# Designing a minibinder for a bacterial protein-tyrosine-phosphatase

A phenylalanine on a surface loop is the landmark of this site on a bacterial protein-tyrosine-phosphatase. Its aromatic ring shares the surface with an arginine, an aspartate and several histidines and tyrosines, so a binder meets both oily and charged groups.

Target sequence: MHWLKNIFSKKEKVTLELLCCDMHSHLIPGIDDGAKDLEQSIEMIRAFKELGYKKIITTPHIMSDYYKNTPDIILNGLEKVKNELAKNHIEIEIEAAAEYYLDENFEEKIKTKKLLSFGKNYVLFELSMFSEPPHLANVIFELQVAGYTPVLAHPERYPYWHKNIDQYDELRSKGVLLQLNLLSLTGAYSAEVKKTAQKLIDFRKIDFCGSDAHSKFHLQLLSENLHLPYFHKLMALELLNKTL

Starting minibinder, 71 residues: MREVLEALERYLKGEISLEELVSRLSERFKKMSKEELKKMAKELVEAFPEVKPLTPSDVYKLFLYIKEKYK

Predicted structure:
């Protein structure tokens, strides 16, 4: 019965209220390539609310070569956003964590247990899109020994895995949770990213999904595409987003 | 700037490979600093909607890869 509903409702828009919480976005003003100022932060948060979200966990970049953010910088910025939301009477729950780029600074922070986590001590991290890191398995092990649960951002966007679906099983068998980017289903990144995202949904290998929104453009693109069939299939999975 | 944008668009559309993109841009990018590449990435994303939904960090990471591939 459930799959028949999905077939007949392919042209209807999914409501993201069912997801409840977005856990990947760039809403802290002026600290990365997301929102430039509080006005843009608020504009984007209104768009999240209009999409039906009840909670946001925003995850600015931490990348030693480019975005030299710290938990204090992120959390201080979050307080500015919360104050502005209150001033504008915008009711939505917001927390912050980080999107860590896997670099030596990230690896050092694992050892000192200084990573900004969310939920059940989840750490969101991303990889090079152009060269598979040879030591990924060791980093995953170190994260878990330190008490973190690793969450790999946008696994569908890494071209070196597009023809190796078994790699995702290996990651999950090691305890890595997978966070799908919602925009991947639109085809906007590429046909191969879209195809890989669809496979991960079909094989039930997705644990979280997130917008990865950097601007109102990303949220508008998402809104315009929520009728696509794979958004219905994604919402049929038991995603961890609603437990945040 | 137009040559970089054209090559990037063709790569994003799947018309040229990553290897061909590197071949076209590596000599230019080797002569540019990381700071210059960061600025170009930001300017391309802000001025040219053809590269969306890519972000400045997405584009910079690609530019850095191109600069350092054969260094």
């Amino acid at each position: 019965m459930h799959w028949l509903k999905n077939i007949f409702s392919k042209k209807e828009k999914v409501t993201l209220e069912l997801l409840c919480c977005d856990m990947h976005s760039h809403l802290i003003p002026g600290i990365d390539d997301g929102a430039k100022d509080l006005e843009q932060s608020i504009e984007m948060i209104r768009a999240f609310k209009e999409l039906g979200y009840k909670k946001i966990i925003t995850t600015p970049h931490i990348m030693s070569d480019y975005y030299k953010n710290t938990p204090d910088i992120i959390l201080n910025g979050l307080e500015k956003v919360k104050n502005e939301l209150a001033k504008n009477h915008i009711e939505i729950e917001i927390e912050a964590a980080a999107e860590y780029y896997l670099d030596e600074n990230f690896e050092e922070k694992i050892k000192t247990k200084k990573l900004l986590s969310f939920g059940k001590n989840y750490v969101l991290f991303e990889l090079s899109m152009f060269s598979e890191p040879p030591h990924l398995a060791n980093v995953i092990f170190e994260l878990q020994v330190a008490g973190y649960t690793p969450v790999l951002a946008h696994p569908e966007r890494y071209p070196y895995w597009h023809k190796n679906i078994d790699q995702y099983d290996e990651l999950r068998s090691k305890g890595v949770l997978l966070q799908l980017n919602l925009l991947s289903l639109t085809g906007a990144y590429s046909a191969e990213v879209k195809k890989t995202a669809q496979k991960l949904i079909d094989f039930r290998k997705i644990d979280f999904c997130g917008s990865d929104a950097h601007s109102k453009f990303h949220l508008q693109l998402l809104s315009e595409n929520l009728h696509l069939p794979y958004f219905h299939k994604l919402m049929a999975l038991e995603l961890l987003n609603k437990t945040l | 700037m137009r040559e970089v944008l054209e090559a990037l668009e063709r790569y994003l559309k799947g018309e040229i490979s990553l290897e061909e993109l590197v071949s076209r841009l590596s000599e230019r990018f080797k002569k540019m600093s990381k700071e210059e590449l960061k600025k170009m990435a930001k300017e391309l994303v802000e001025a040219f909607p053809e590269v969306k939904p890519l972000t400045p960090s997405d584009v910079y990471k690609l530019f850095l890869y191109i600069k350092e591939k054969y260094k």

All effects on binding are estimated from computed structures, and none has been tested in an experiment.

That phenylalanine, the target's Phe130, starts out against binder residues Leu18, Leu62 and Tyr65. The binder's fourth helix and the loop before it supply most of the interface. Each candidate is made from the parent sequence, the best design so far, and compared with it.

1. D58W, in helix 4, leaves predicted binding essentially unchanged. Asp58 forms a salt bridge with the target's Arg157, whereas tryptophan lies against the target's Met129 and Phe130. The new hydrophobic contact may offset the loss of the bridge and of hydrogen bonds elsewhere. The parent sequence keeps Asp58.

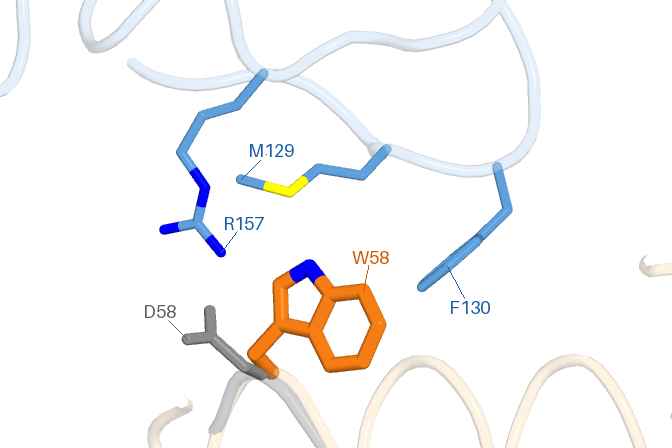
D58W near Met129, Phe130 and Arg157, with the old side chain in gray, the new one in orange and these target residues in blue. The close-ups each come from a single predicted structure, whose polar contacts are dashed; some don't hold up in repeat predictions, and the text doesn't count them.

2. With K52R, in the loop before helix 4, predicted binding is improved. Both lysine and arginine rest against the target's Phe217, so the contacts offer no clear explanation, though arginine's flat guanidinium group may suit the ring better. Arg52 is carried forward.

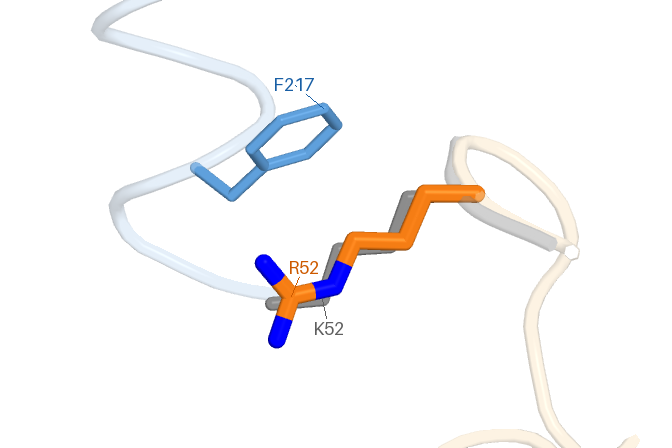
K52R beside the target's Phe217.

3. K61Q, in helix 4, improves predicted binding and joins the parent sequence. Lysine touches the target's Met63 and Tyr101 and pairs with its Glu126; glutamine instead hydrogen-bonds to the target backbone at Met129. That bond may fit this spot better, even though binder Ser57 also loses hydrogen bonds.

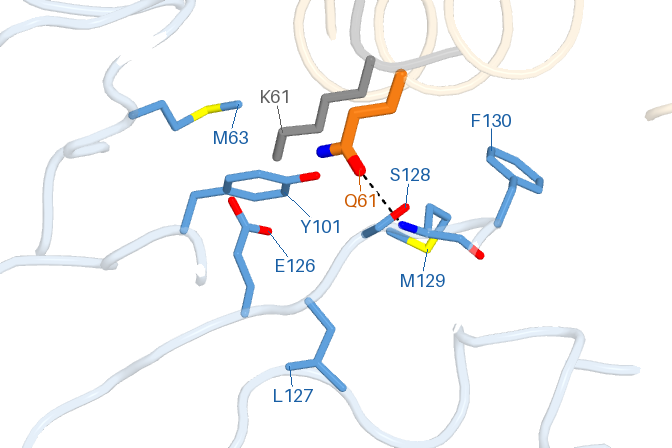
K61Q among the target's Met63, Tyr101, Glu126 and Met129.

4. Predicted binding is about the same after M40F, in helix 3. Neither methionine nor phenylalanine makes lasting contact with the target, which probably explains the indifference. Met40 stays.

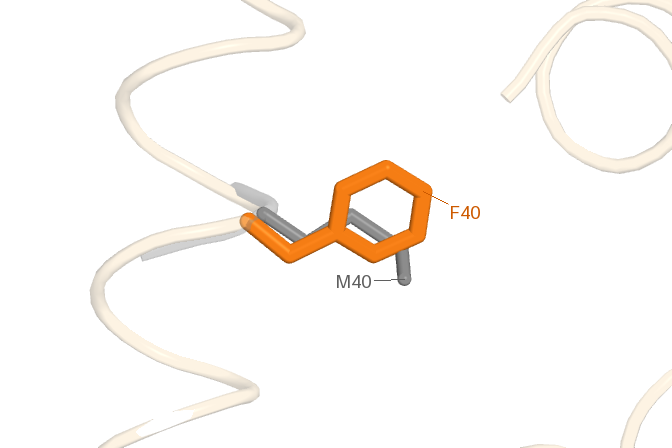
M40F, with no target residue close enough to be drawn.

5. P56L, at the start of helix 4, reduces predicted binding. Leucine meets the target's Asp33 as proline does, but binder Lys38 loses its hydrogen bond to the target's Asp65 backbone. Proline often suits a helix's first turn and may help position this one, and it is retained.

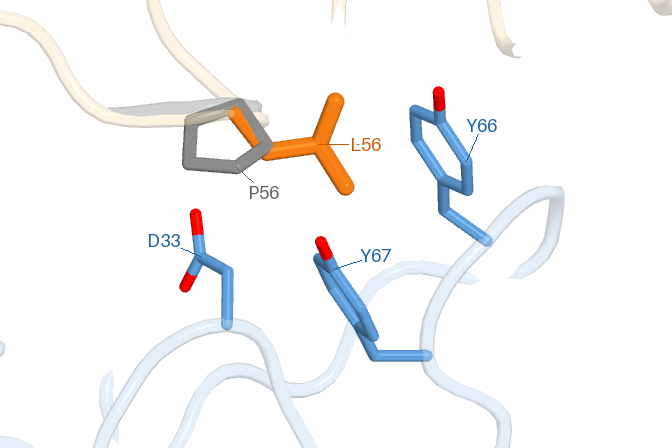
P56L with the target's Asp33, Tyr66 and Tyr67.

6. For D58N, predicted binding is greatly reduced. The salt bridge to the target's Arg157 becomes a neutral hydrogen bond, while binder Leu54 and Gln61 lose their contacts with the target's Tyr189 and Met129. Asparagine may give up the charge without the compensating hydrophobic surface that tryptophan offers. Asp58 stays.

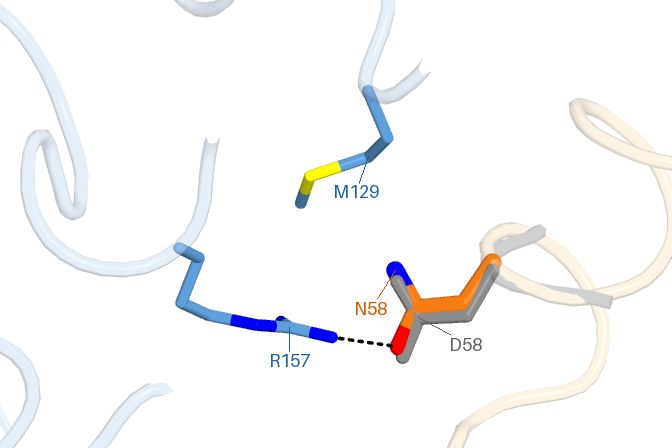
D58N near the target's Met129 and Arg157.

7. K38N, in helix 3, sharply reduces predicted binding and is dropped. Both side chains touch the target's Tyr66, but the hydrogen bond moves from the target's Asp65 backbone to that tyrosine. Asparagine is probably too short to reach the original partner.

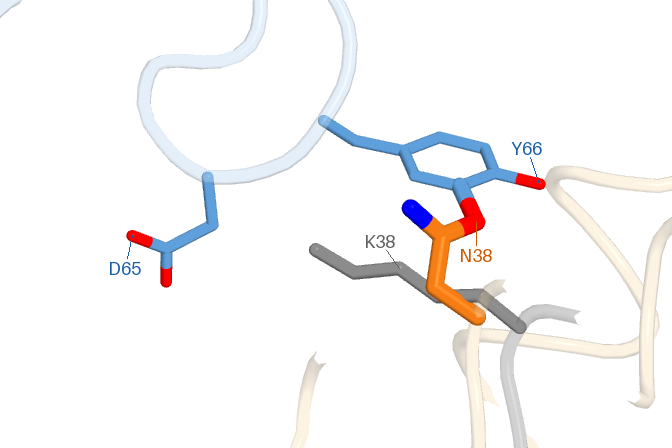
K38N with the target's Asp65 and Tyr66.

8. The loop substitution T55Y leaves predicted binding much reduced. Tyrosine keeps threonine's contact with the target's His214 but loses its hydrogen bond to the target's Asp33. The binder shifts, separating its Arg52 from the target's Phe217 and its Glu46 from the target's Lys36. The ring seems too bulky here, and Thr55 remains.

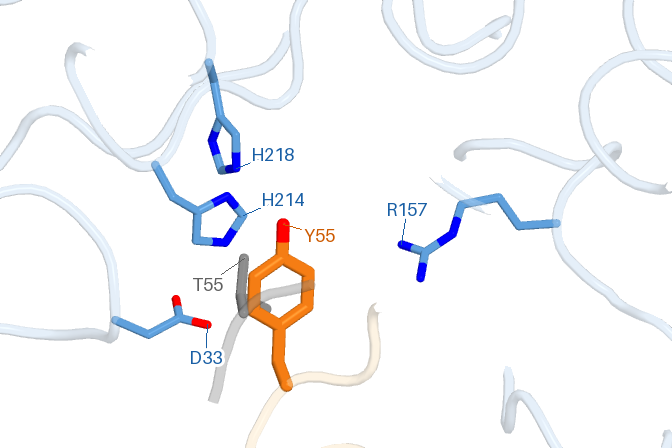
T55Y among the target's Asp33, Arg157, His214 and His218.

9. Predicted binding is strongly reduced by Y60Q, in helix 4. Tyrosine hydrogen-bonds to the target's Asp65 and leans on its Tyr66; glutamine keeps only the latter contact. The rigid ring may supply both reach and aromatic packing that glutamine lacks. Tyr60 is kept.

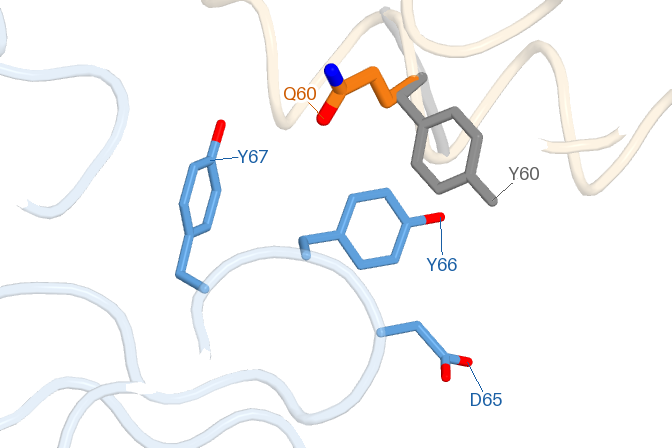
Y60Q beside the target's Asp65, Tyr66 and Tyr67.

10. L62R, in helix 4, greatly reduces predicted binding and is discarded. Leucine sits against the target's Phe130, but with arginine the binder cannot be placed reliably, so its contacts are unknown. A positive charge may be unwelcome in this hydrophobic contact near the target's Arg157.

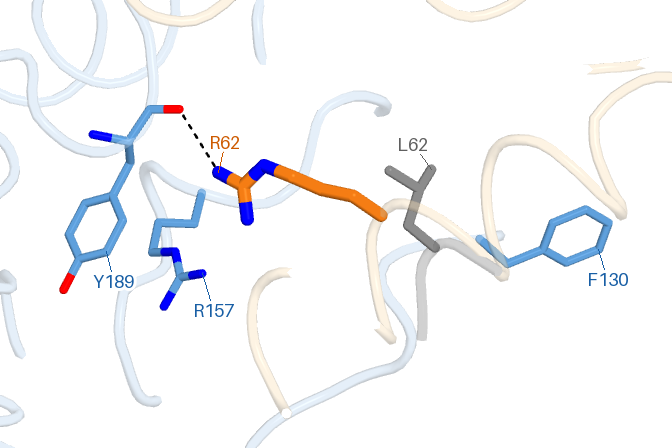
L62R with the target's Phe130, Arg157 and Tyr189.

11. With D58V/L62M, predicted binding is much reduced, and neither substitution is kept. Val58 trades the salt bridge to the target's Arg157 for contact with its Met129, while Met62 stays against the target's Phe130. Binder Lys38 and Glu46 lose polar contacts too. This candidate alone cannot apportion the loss between the substitutions.

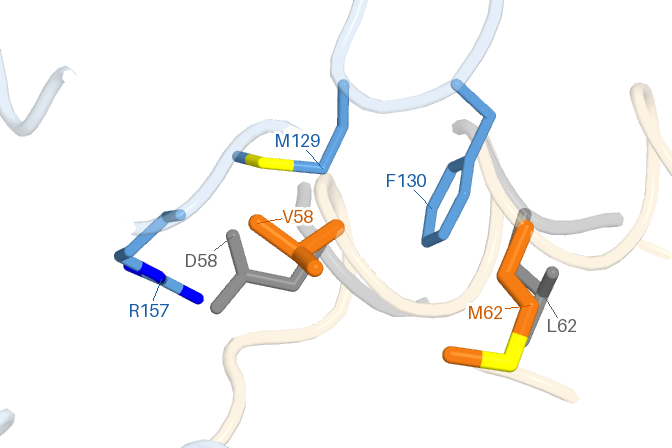
D58V/L62M near the target's Met129, Phe130 and Arg157.

12. L18I/P53L, in helix 2 and the loop before helix 4, sharply reduces predicted binding. Leu18 only grazes the target's Phe130 by now, and isoleucine finds no stable partner. Leu53 keeps proline's contacts with the target's Ala188 and Tyr189 but loses the backbone hydrogen bond to its His218. Either substitution could be responsible, and both are dropped.

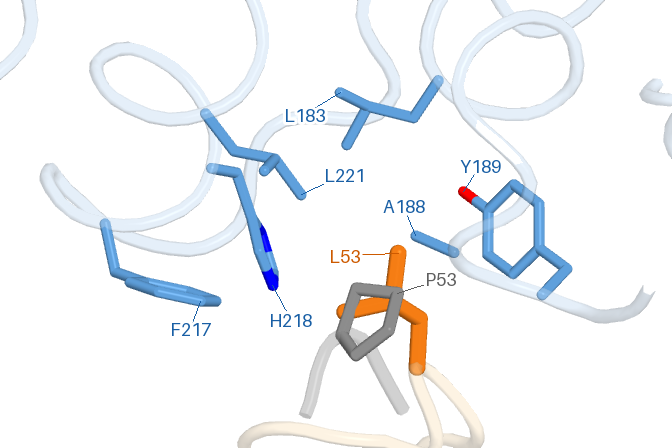
P53L among the target's Ala188, Tyr189, Phe217 and His218.

13. L62M alone leaves predicted binding about unchanged, so Leu62 stays. Both hydrophobic side chains lie against the target's Phe130. This points to D58V as the main liability in candidate 11, perhaps because valine is too small to make up for the lost salt bridge.

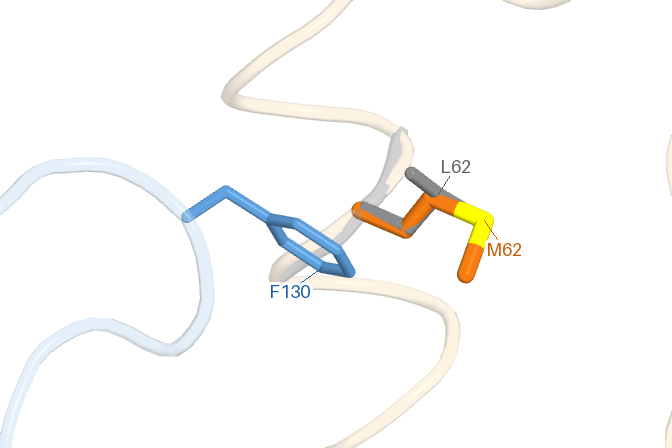
L62M beside the target's Phe130.

14. P53G/S57N, in the loop and helix 4, improves predicted binding. Gly53 gives up proline's contacts with the target's Ala188 and Tyr189 but keeps the backbone hydrogen bond to its His218. Asn57 only brushes the target's Asp33, to which the Ser57 backbone is hydrogen-bonded in the parent sequence. The binder repositions: its Lys38 and Glu46 lose their partners, while its helix 1 residues Tyr11 and Leu12 reach the target's Ser190, and Leu12 bonds backbone to backbone with the target's Ala191. Both substitutions are carried forward, and neither can take sole credit.

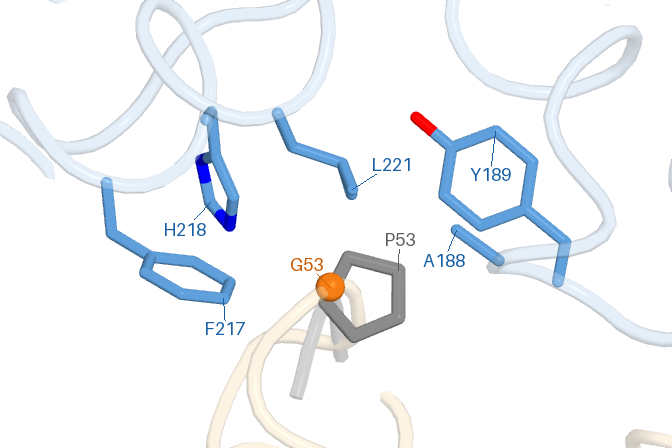
P53G with the target's Ala188, Tyr189, Phe217 and His218.

15. After R52E, predicted binding is greatly reduced. Arg52 rests on the target's Phe217, with its backbone hydrogen-bonded to the target's His218. Glutamate merely skims the target's Ala188 and Tyr189 as the binder shifts. A shorter, negative side chain probably suits the aromatic ring poorly, and Arg52 remains.

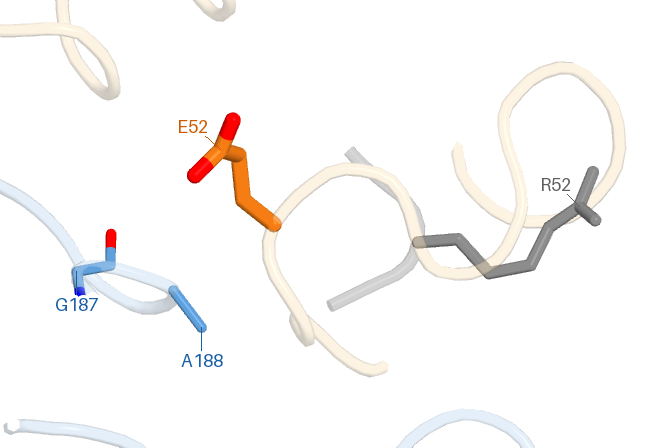
R52E near the target's Gly187 and Ala188, with the old binder laid onto the new pose.

16. G53A strongly reduces predicted binding and is not kept. Alanine preserves the backbone hydrogen bond to the target's His218 and adds contact with its Ala188, but binder Arg52 loses its own backbone bond to that histidine. In this pose, even a methyl group may disturb a loop shape that glycine allows.

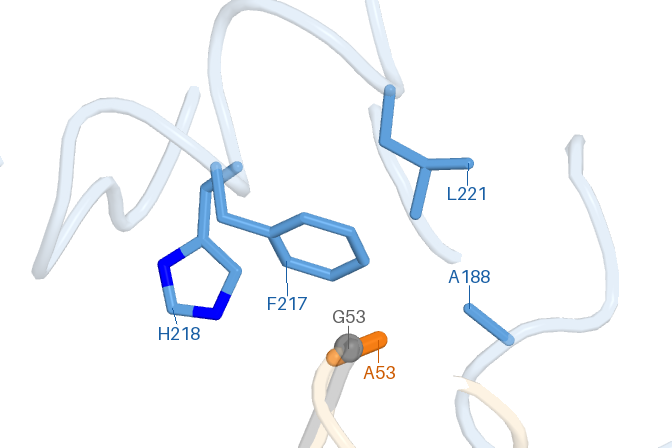
G53A among the target's Ala188, Phe217, His218 and Leu221.

17. With G14L, in the loop after helix 1, predicted binding is much reduced. Glycine lightly touches the target's Ala191, whereas leucine presses against its Glu192. Binder Tyr11 and Leu12 leave the target's Ser190, and binder Leu18 leaves the target's Pro159. The added bulk may pry this edge open, so Gly14 seems the better fit and stays.

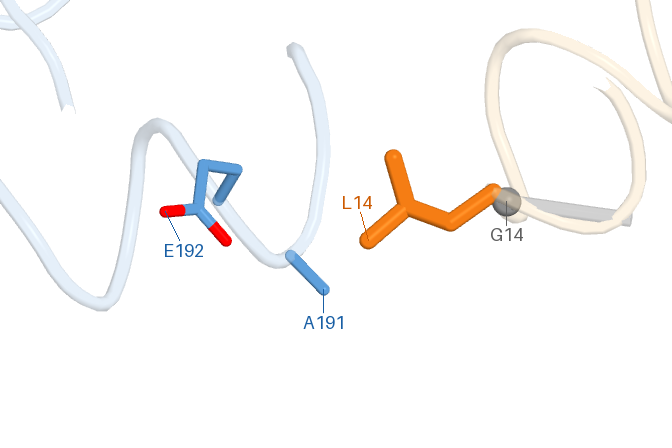
G14L beside the target's Ala191 and Glu192, with the old binder laid onto the new pose.

The best design is candidate 14, carrying K52R/P53G/S57N/K61Q. Its predicted binding is greatly improved over the start, and its interface is modeled with confidence.

Final sequence: MREVLEALERYLKGEISLEELVSRLSERFKKMSKEELKKMAKELVEAFPEVRGLTPNDVYQLFLYIKEKYK

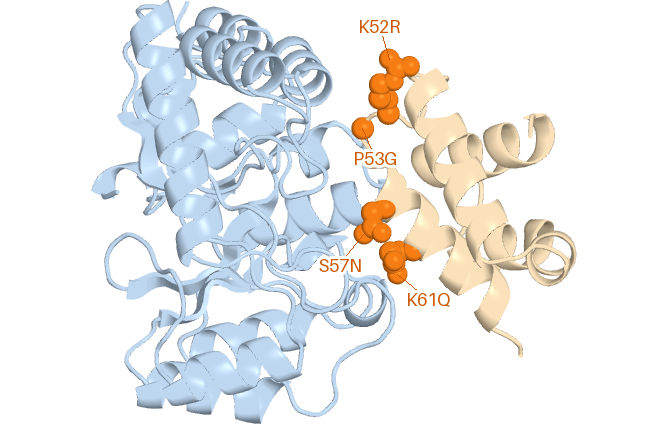
The final complex, with the target in pale blue, the binder in pale orange and side chains that differ from the start as orange spheres.

The predictions favor a binder that covers the target's Phe130 with hydrophobic side chains: leucine or methionine at position 62, alongside Tyr65. They favor Asp58 opposite the target's Arg157, although tryptophan is tolerated in the starting design. In the binder's loop, they favor Arg52 against the target's Phe217, Gly53 with its backbone bonded to the target's His218, and compact Thr55 beside the target's His214. Glutamine is preferred to lysine at binder position 61. Binder Tyr11, Leu12, Leu18 and Leu54 complete the modeled interface around the target's Ser190, Pro159 and Tyr189.

The binder substitutions to avoid, on these predictions, are glutamate at 52, arginine at 62, small neutral residues at 58, and added bulk at 14, 53 or 55. In the earlier pose, the predictions also favor keeping long Lys38, rigid Pro56 and aromatic Tyr60 facing the target's Asp33, Asp65 and Tyr66.